# Mutating a minibinder against a Cupriavidus amino-acid N-acetyltransferase

The surface in question, on an amino-acid N-acetyltransferase from Cupriavidus, is the exposed face of a helix, together with a nearby strand and adjoining loops. The binder is a 94-residue miniprotein. The structures and binding effects described here all come from computation, and none has been measured.

Target sequence: MTRDLRIRAAAPGERPAIATVLEQCGLVAEEVQLREERFHVALLDNRIVGCGAAERHGDCAVVCSVAVLPEYRDRGIGSHLISAVLMRARADGCRTAVLLTSRCPSYFARYGFSLIPASELPPELRDSLALRQHAEGSGVCMRCELK

Starting binder: DDDLPEAVLDAFESMLFINGGASDDTIDRFERLIDDDDVDEDDVIDFLSDIFGDNYDPEDAEIYIKEFLRFFRRFRDSPDFRRRLRRRLRRLRR

A model of the two together, with the target as the first chain:
Amino acid sequence: MTRDLRIRAAAPGERPAIATVLEQCGLVAEEVQLREERFHVALLDNRIVGCGAAERHGDCAVVCSVAVLPEYRDRGIGSHLISAVLMRARADGCRTAVLLTSRCPSYFARYGFSLIPASELPPELRDSLALRQHAEGSGVCMRCELK
Amino acid sequence: DDDLPEAVLDAFESMLFINGGASDDTIDRFERLIDDDDVDEDDVIDFLSDIFGDNYDPEDAEIYIKEFLRFFRRFRDSPDFRRRLRRRLRRLRR
Repeated sequence: MTRDLRIRAAAPGERPAIATVLEQCGLVAEEVQLREERFHVALLDNRIVGCGAAERHGDCAVVCSVAVLPEYRDRGIGSHLISAVLMRARADGCRTAVLLTSRCPSYFARYGFSLIPASELPPELRDSLALRQHAEGSGVCMRCELK
Repeated sequence: DDDLPEAVLDAFESMLFINGGASDDTIDRFERLIDDDDVDEDDVIDFLSDIFGDNYDPEDAEIYIKEFLRFFRRFRDSPDFRRRLRRRLRRLRR
């Protein structure tokens, strides 16, 4: 971890840099065009090296698009992004957060996420682009209480 | 509910000490704040403002300070809250 790491909400005009991070991490960058203001970014030496987002649906936040450039991994940057996204969701009044992941579920357990069946997802999340993009995948659903 | 989830404590630890540690003076200052039954909330706000000002934009920091105070007020009398927070502070010493 360096002293120059900064976490903040994405500023206007940062969509291309966020898309670059997502694409370099093998993720679909099209979500950025619809939800730029829902992103947080991690900056190191004034360069965006990571991002994370949440879609709000009522009192539920769908955490998505969490990515850190490969050369900056294992420095805790992803953890700081997830924490910032979840804290903003708490401040906005969300009571739960959900995500889909094909990666190790134990990574998310430290943030209070636990496995749930997809049938337990609230029906209002049917409009979530993040969840629809992963509905056909092999990922698992996880939920975190934010209260 | 008297139990503060570990995930909330992880979030506060992550955000308060974004660079992975703190000086002995900083940790000692925070310990005094959480151990004091009559703590002045302005002292907690001053501490949090000092910590967040270098790594977070003012708008985000204001949100995070407000959320910390909400949980602090709710759980400050919980021995479990103080024990778990103190344990995390000791891990952050350099």

Along the target helix lie S79, H80, S83, A84, L86, M87, R88, R90 and A91. The strand runs from R6 to A9, and the loops supply L5, R110 to G112, and K147. Mutations are always in the binder. Each candidate is built on and compared with the baseline, the best design so far. The first baseline, the starting binder, has no reliable docked position.

## F12L + R94S

F12 lies in the binder's first helix and R94 at its C-terminus, neither with assignable contacts. The candidate ranks worse. It also fails to dock convincingly, leaving no interface to interpret.

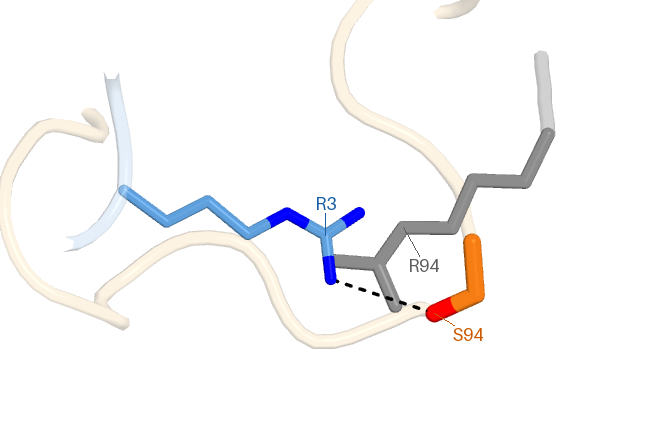
R94S near target R3, with the old side chain gray, the new one orange and target residues blue. Throughout, dashed lines are the polar contacts of just the one model drawn; only those that persist from model to model count as bonds in the text.

## I18A + N55D

Both are loop residues with no known partners. Predicted binding is reduced. Trimming the isoleucine and adding an acid leaves the binder's placement uncertain.

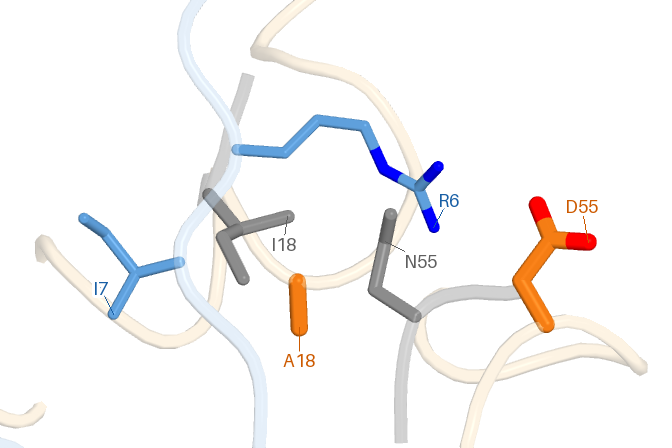
N55D and I18A with target R6 and I7, the old binder superposed on the new pose.

## F12L + E67P

F12L now accompanies a proline in the binder's fourth helix, again with no established contacts to lose. This pair scores below the baseline. Proline tends to disrupt helices, but without a dependable complex the cause remains open.

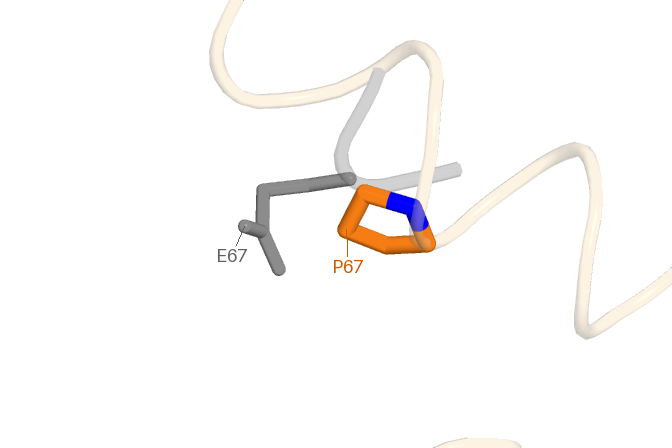
E67P, with the old binder superposed on the new pose and no target residue close enough to draw.

## D60G + Y64F

These mutations remove a carboxylate and a hydroxyl from the fourth helix, whose partners are undefined. Predicted affinity falls. No settled binding mode emerges to explain why.

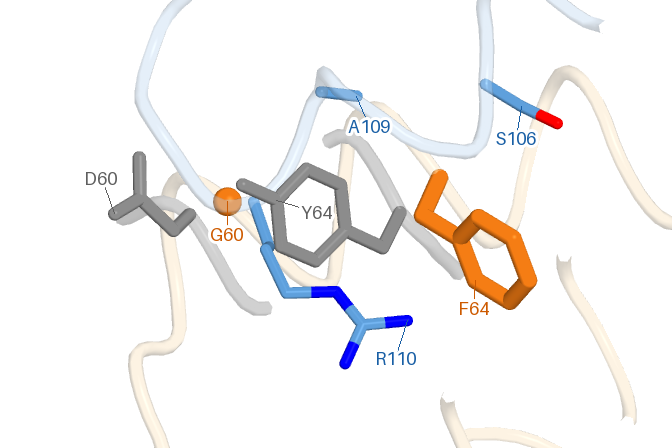
Y64F and D60G with target S106, A109 and R110, the old binder superposed on the new pose.

## F17E + I18V

F17 ends the first helix and I18 begins the next loop, both without assignable contacts. The candidate ranks far better and becomes the baseline.

There is now a credible complex. Binder E17 rests against target T2 and H80, while V18 nestles among target L5, I7 and H80. Valine plausibly fits this small, largely nonpolar patch, and glutamate may suit its exposed rim better than phenylalanine. Their separate contributions are unknown.

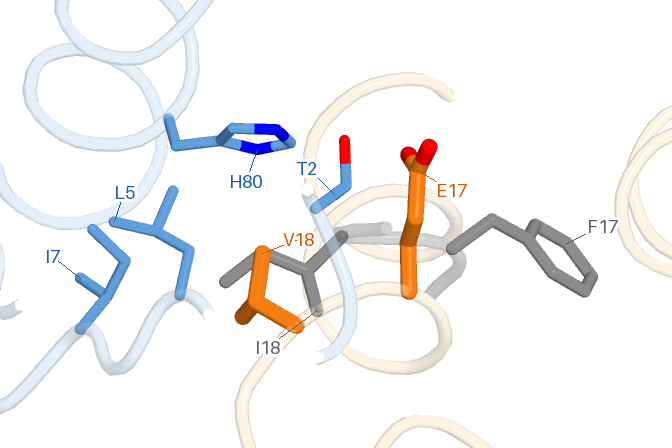
I18V and F17E with target T2, L5, I7 and H80.

## E67F + F71D

In the fourth helix, E67 leans on target M87, whereas F71 has no consistent partner. Predicted binding is sharply reduced. The complex is no longer well defined. A ring at 67 may crowd the interface, or aspartate at 71 may destabilize the binder's helix.

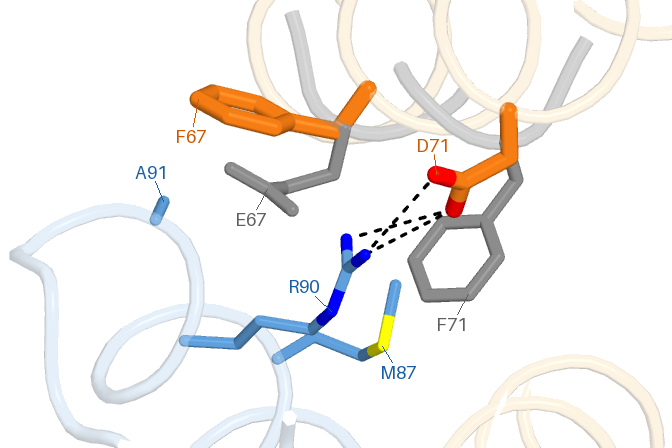
E67F and F71D with target M87, R90 and A91.

## Y64F + R70Y

Binder Y64 lies against target M87, and R70 hydrogen-bonds to the backbone of target K147. The result scores far below the baseline, and the docking becomes unreliable. Either the hydroxyl at 64 or the arginine at 70 could matter.

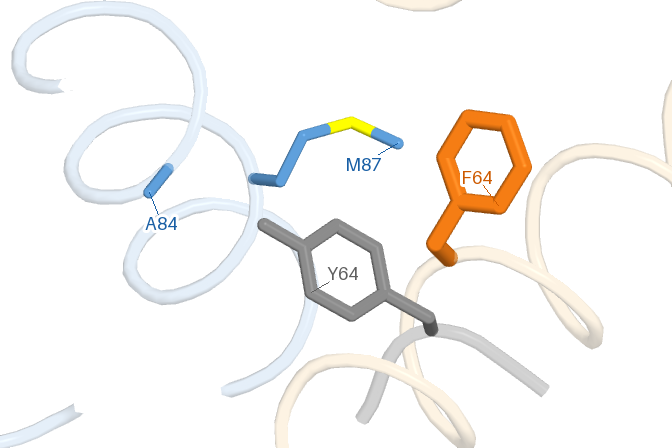
Y64F with target A84 and M87.

## N19K + E59A

Binder N19 pairs backbone to backbone with target L5, lies against R6 and hydrogen-bonds to the backbone of I7. Binder E59 forms a salt bridge with target R88. Predicted affinity falls steeply, and no dependable placement survives. Losing the amide and the salt bridge probably weakens separate anchors, and lysine adds positive charge beside target R6.

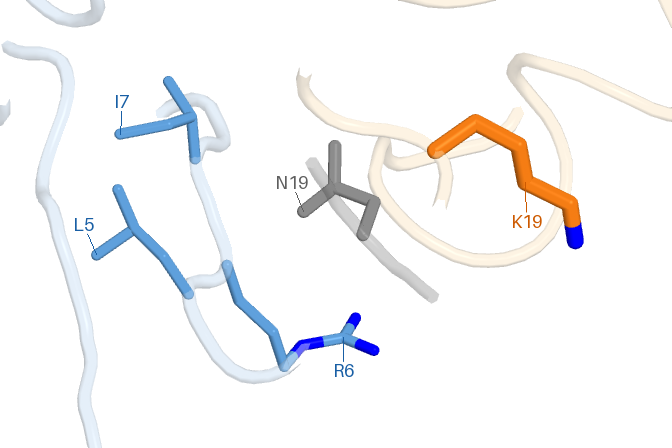
N19K with target L5, R6 and I7, the variant superposed on the earlier design's pose.

## V8A + A11D

In the first helix, V8 presses against target R90, and A11 only grazes target S83 and M87. Predicted binding is greatly improved, and both mutations are carried forward.

D11 forms a salt bridge with target R90, hydrogen-bonds to S83 and sits against S83 and M87. A8 just brushes R90. Binder M15 settles onto target S83 and A84, while E17 leaves target T2. An acid between a serine and an arginine is an attractive explanation, though the smaller residue at 8 may also help by making room.

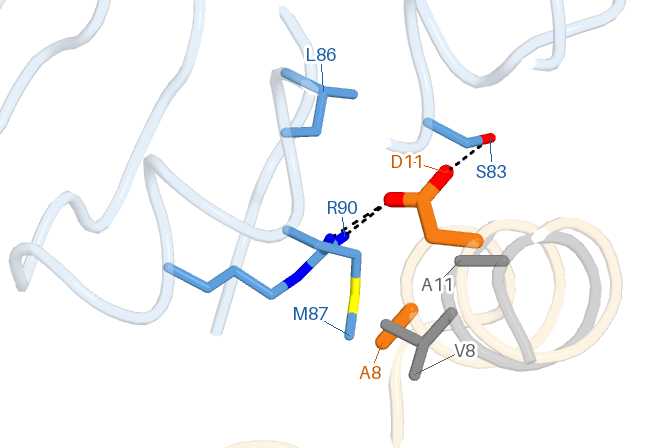
A11D and V8A with target S83, L86, M87 and R90.

## D1F + Y64V

The N-terminal D1 makes no lasting contact, while Y64 covers target M87. This candidate ranks much worse.

F1 finds no partner, and V64 scarcely reaches M87. Binder M15 shifts from target S83 and A84 onto M87, and D11 loses its packing against S83. New contacts from binder D57 and E59 to target R88 do not compensate. Valine, short and a poor helix former, is the likelier culprit.

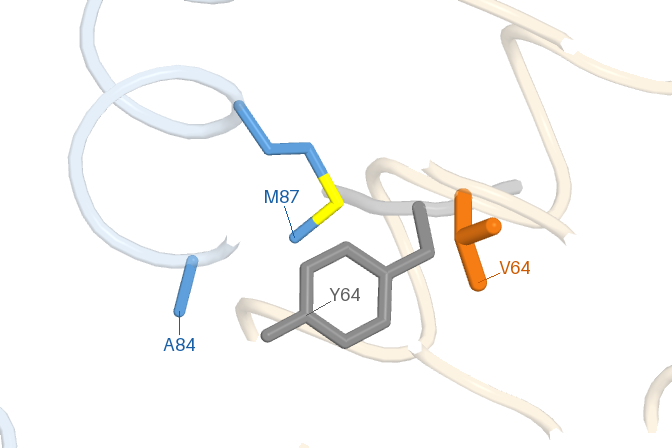
Y64V with target A84 and M87.

## N19S + R70F

N19 still holds target L5, R6 and I7, while R70 now only skims target R90 and K147. Predicted affinity drops a long way, and the binder's position becomes uncertain. Serine may be too short to replace the asparagine's bond to I7, though the phenylalanine could share the blame.

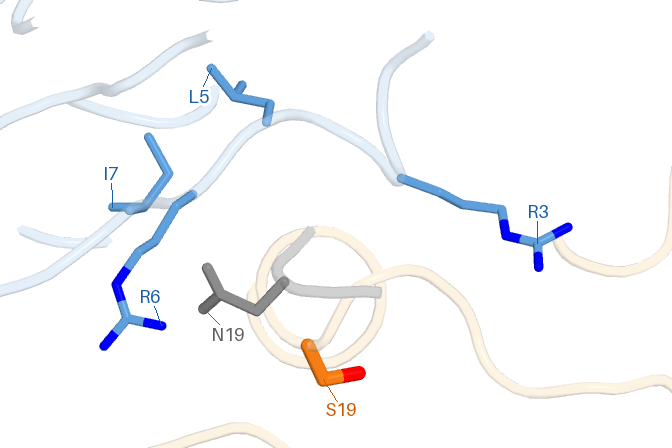
N19S with target R3, L5, R6 and I7, the variant superposed on the earlier design's pose.

## S14E + E17Y

Both binder residues meet target H80, S14 through a hydrogen bond and E17 through packing. The pair scores well below the baseline, with no trustworthy complex. Two larger side chains may overcrowd the histidine.

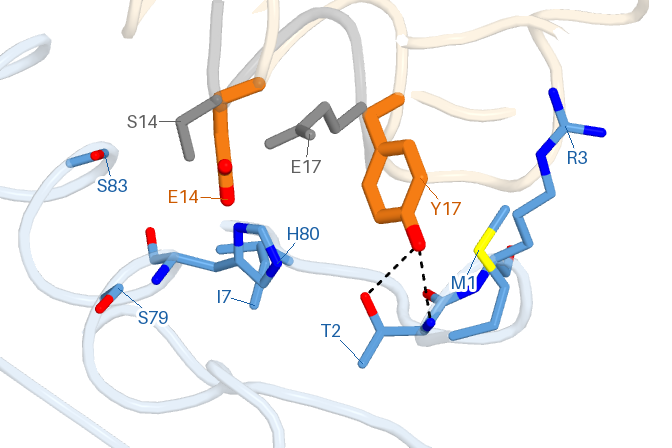
E17Y and S14E with target residues including T2, R3, S79, H80 and S83.

## G21S + E67Q

Loop residue G21 lightly touches target R3, and E67 lies across target M87, R90 and A91. Predicted binding is greatly reduced, and the docking again loses definition. Glutamine keeps roughly the same shape, so the negative charge near R90 may matter. Alternatively, the loop may need glycine's flexibility.

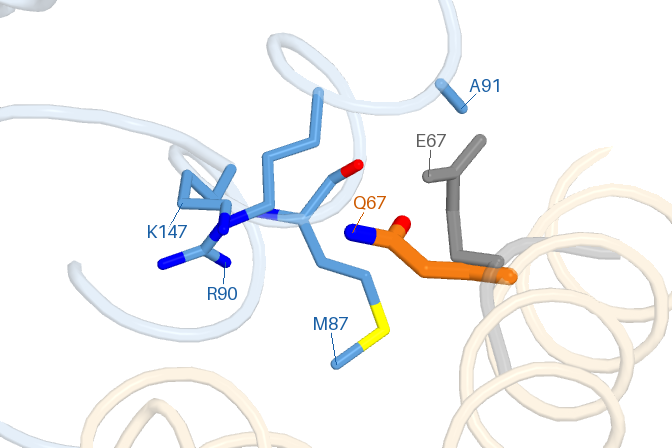
E67Q with target M87, R90, A91 and K147.

## A7H + E13L

In the first helix, A7 makes glancing contact with target R90 and C144, and E13 has no steady partner. Predicted affinity rises, making this the new baseline.

H7 hydrogen-bonds to the backbone of target R110 and rests on Y111 and G112. Binder F12 gains contact with target M87, and M15 with target H80. Binder G20 loses its backbone bond to target R3, and F71 leaves target R90. Histidine's reach into the loop probably helps, although L13, which stays clear of the target, could stabilize the helix.

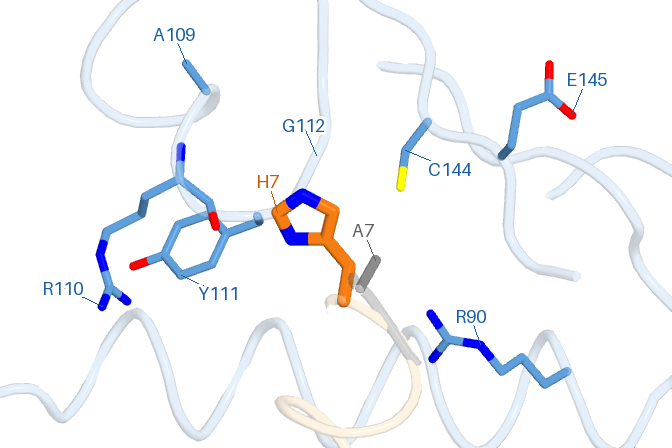
A7H with target residues including R90, R110, Y111, G112 and C144.

## I63V + F68L

Binder I63 spans target M87, R88 and A91, while F68 has no regular contact. The candidate ranks far worse.

V63 keeps R88 and A91 but loses M87, which L68 only brushes. Binder M15 moves from target H80 and S83 to M87, H7 trades the backbone of target R110 for that of E145, and Y56 bonds to the backbone of target I7. The shifts suggest that smaller side chains let the binder reseat less favorably.

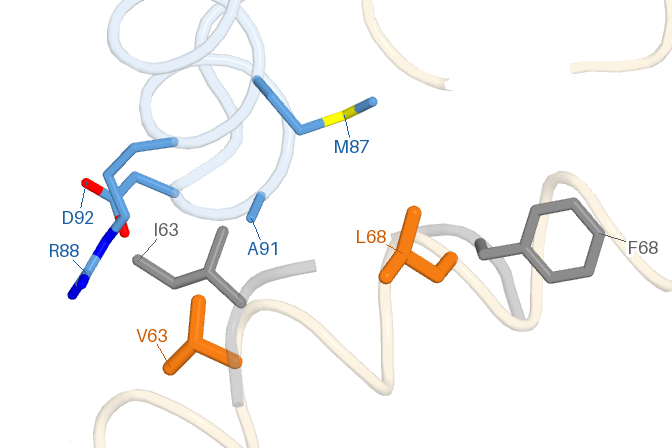
I63V and F68L with target M87, R88, A91 and D92, the old binder superposed on the new pose.

## G21D + I63V

G21 now has no persistent partner, and I63 still spans target M87, R88 and A91. Predicted affinity falls substantially.

D21 engages nothing. V63 keeps M87 and A91 this time but loses R88. Binder E67 comes off target R90, and R70 moves away from target K147. Valine covers less of the helix in both candidates, which suggests that isoleucine's extra carbon is useful, though neither tests it alone.

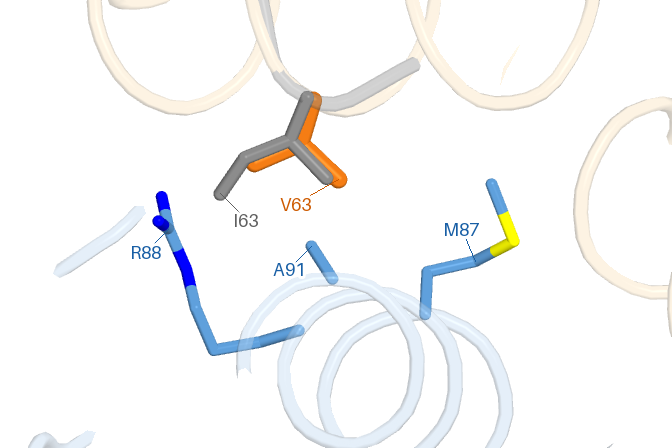
I63V with target M87, R88 and A91.

## D2P + R70Y

Binder D2 has no stable contact, and R70 sits near target K147, a like charge. The candidate scores far below the baseline.

Neither new residue engages the target. Binder H7 loses its bond to target R110, and M15 leaves target S83. Removing a repulsion might be expected to help, so the local contacts do not explain this result.

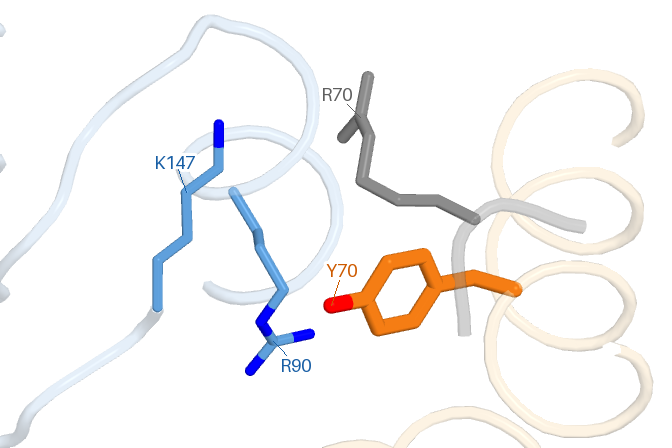
R70Y with target R90 and K147.

## D37P + E62D

Neither D37, in a loop, nor E62, in the fourth helix, has a steady hold on the target. Predicted binding is essentially unchanged, and the baseline stays. Both replacements remain off the interface, which probably explains the tolerance. Binder E59 gains packing on target R88, while D60 loses its bond to the backbone of target A9.

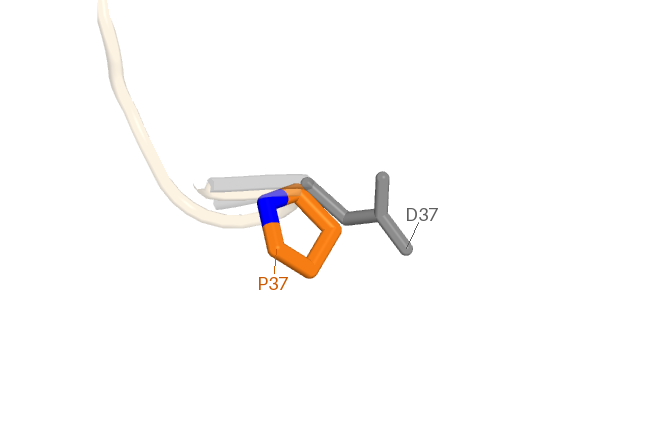
D37P, with no target residue close enough to draw.

## The best design and what this target wants

The best design carries A7H + V8A + A11D + E13L + F17E + I18V. It ranks far better than the start, and its interface is predicted with confidence.

Final binder: DDDLPEHALDDFLSMLEVNGGASDDTIDRFERLIDDDDVDEDDVIDFLSDIFGDNYDPEDAEIYIKEFLRFFRRFRDSPDFRRRLRRRLRRLRR

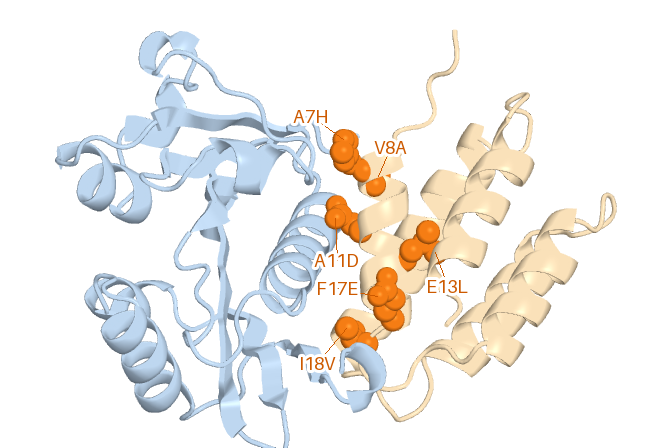
The final complex, target pale blue and binder pale orange, with side chains that differ from the start as orange spheres.

The predictions favor nonpolar cover for the target helix, bordered by acids that meet its arginines. Binder F12, I63 and Y64 gather around target M87, and M15 covers H80, S83 and A84. Binder D11 pairs with target R90 and S83, E59 pairs with R88, and E67 lies over M87, R90 and A91. Binder D60 adds hydrogen bonds to target H40 and the backbone of A9.

At one end of this patch, the models favor a small polar S14 and an E17 beside target H80, a compact V18 against L5 and I7, and N19 bonding to the backbone of those same residues. At the other, they favor a small A8 beside target R90 and an H7 that reaches the R110 to G112 loop.

Because the mutations come in pairs, these individual preferences are inferences. With that caution, the predictions argue against shrinking binder positions 63 and 64, removing the acids at 59 and 67, replacing N19 or G21, enlarging 14 and 17 together, or putting an aromatic ring at 70.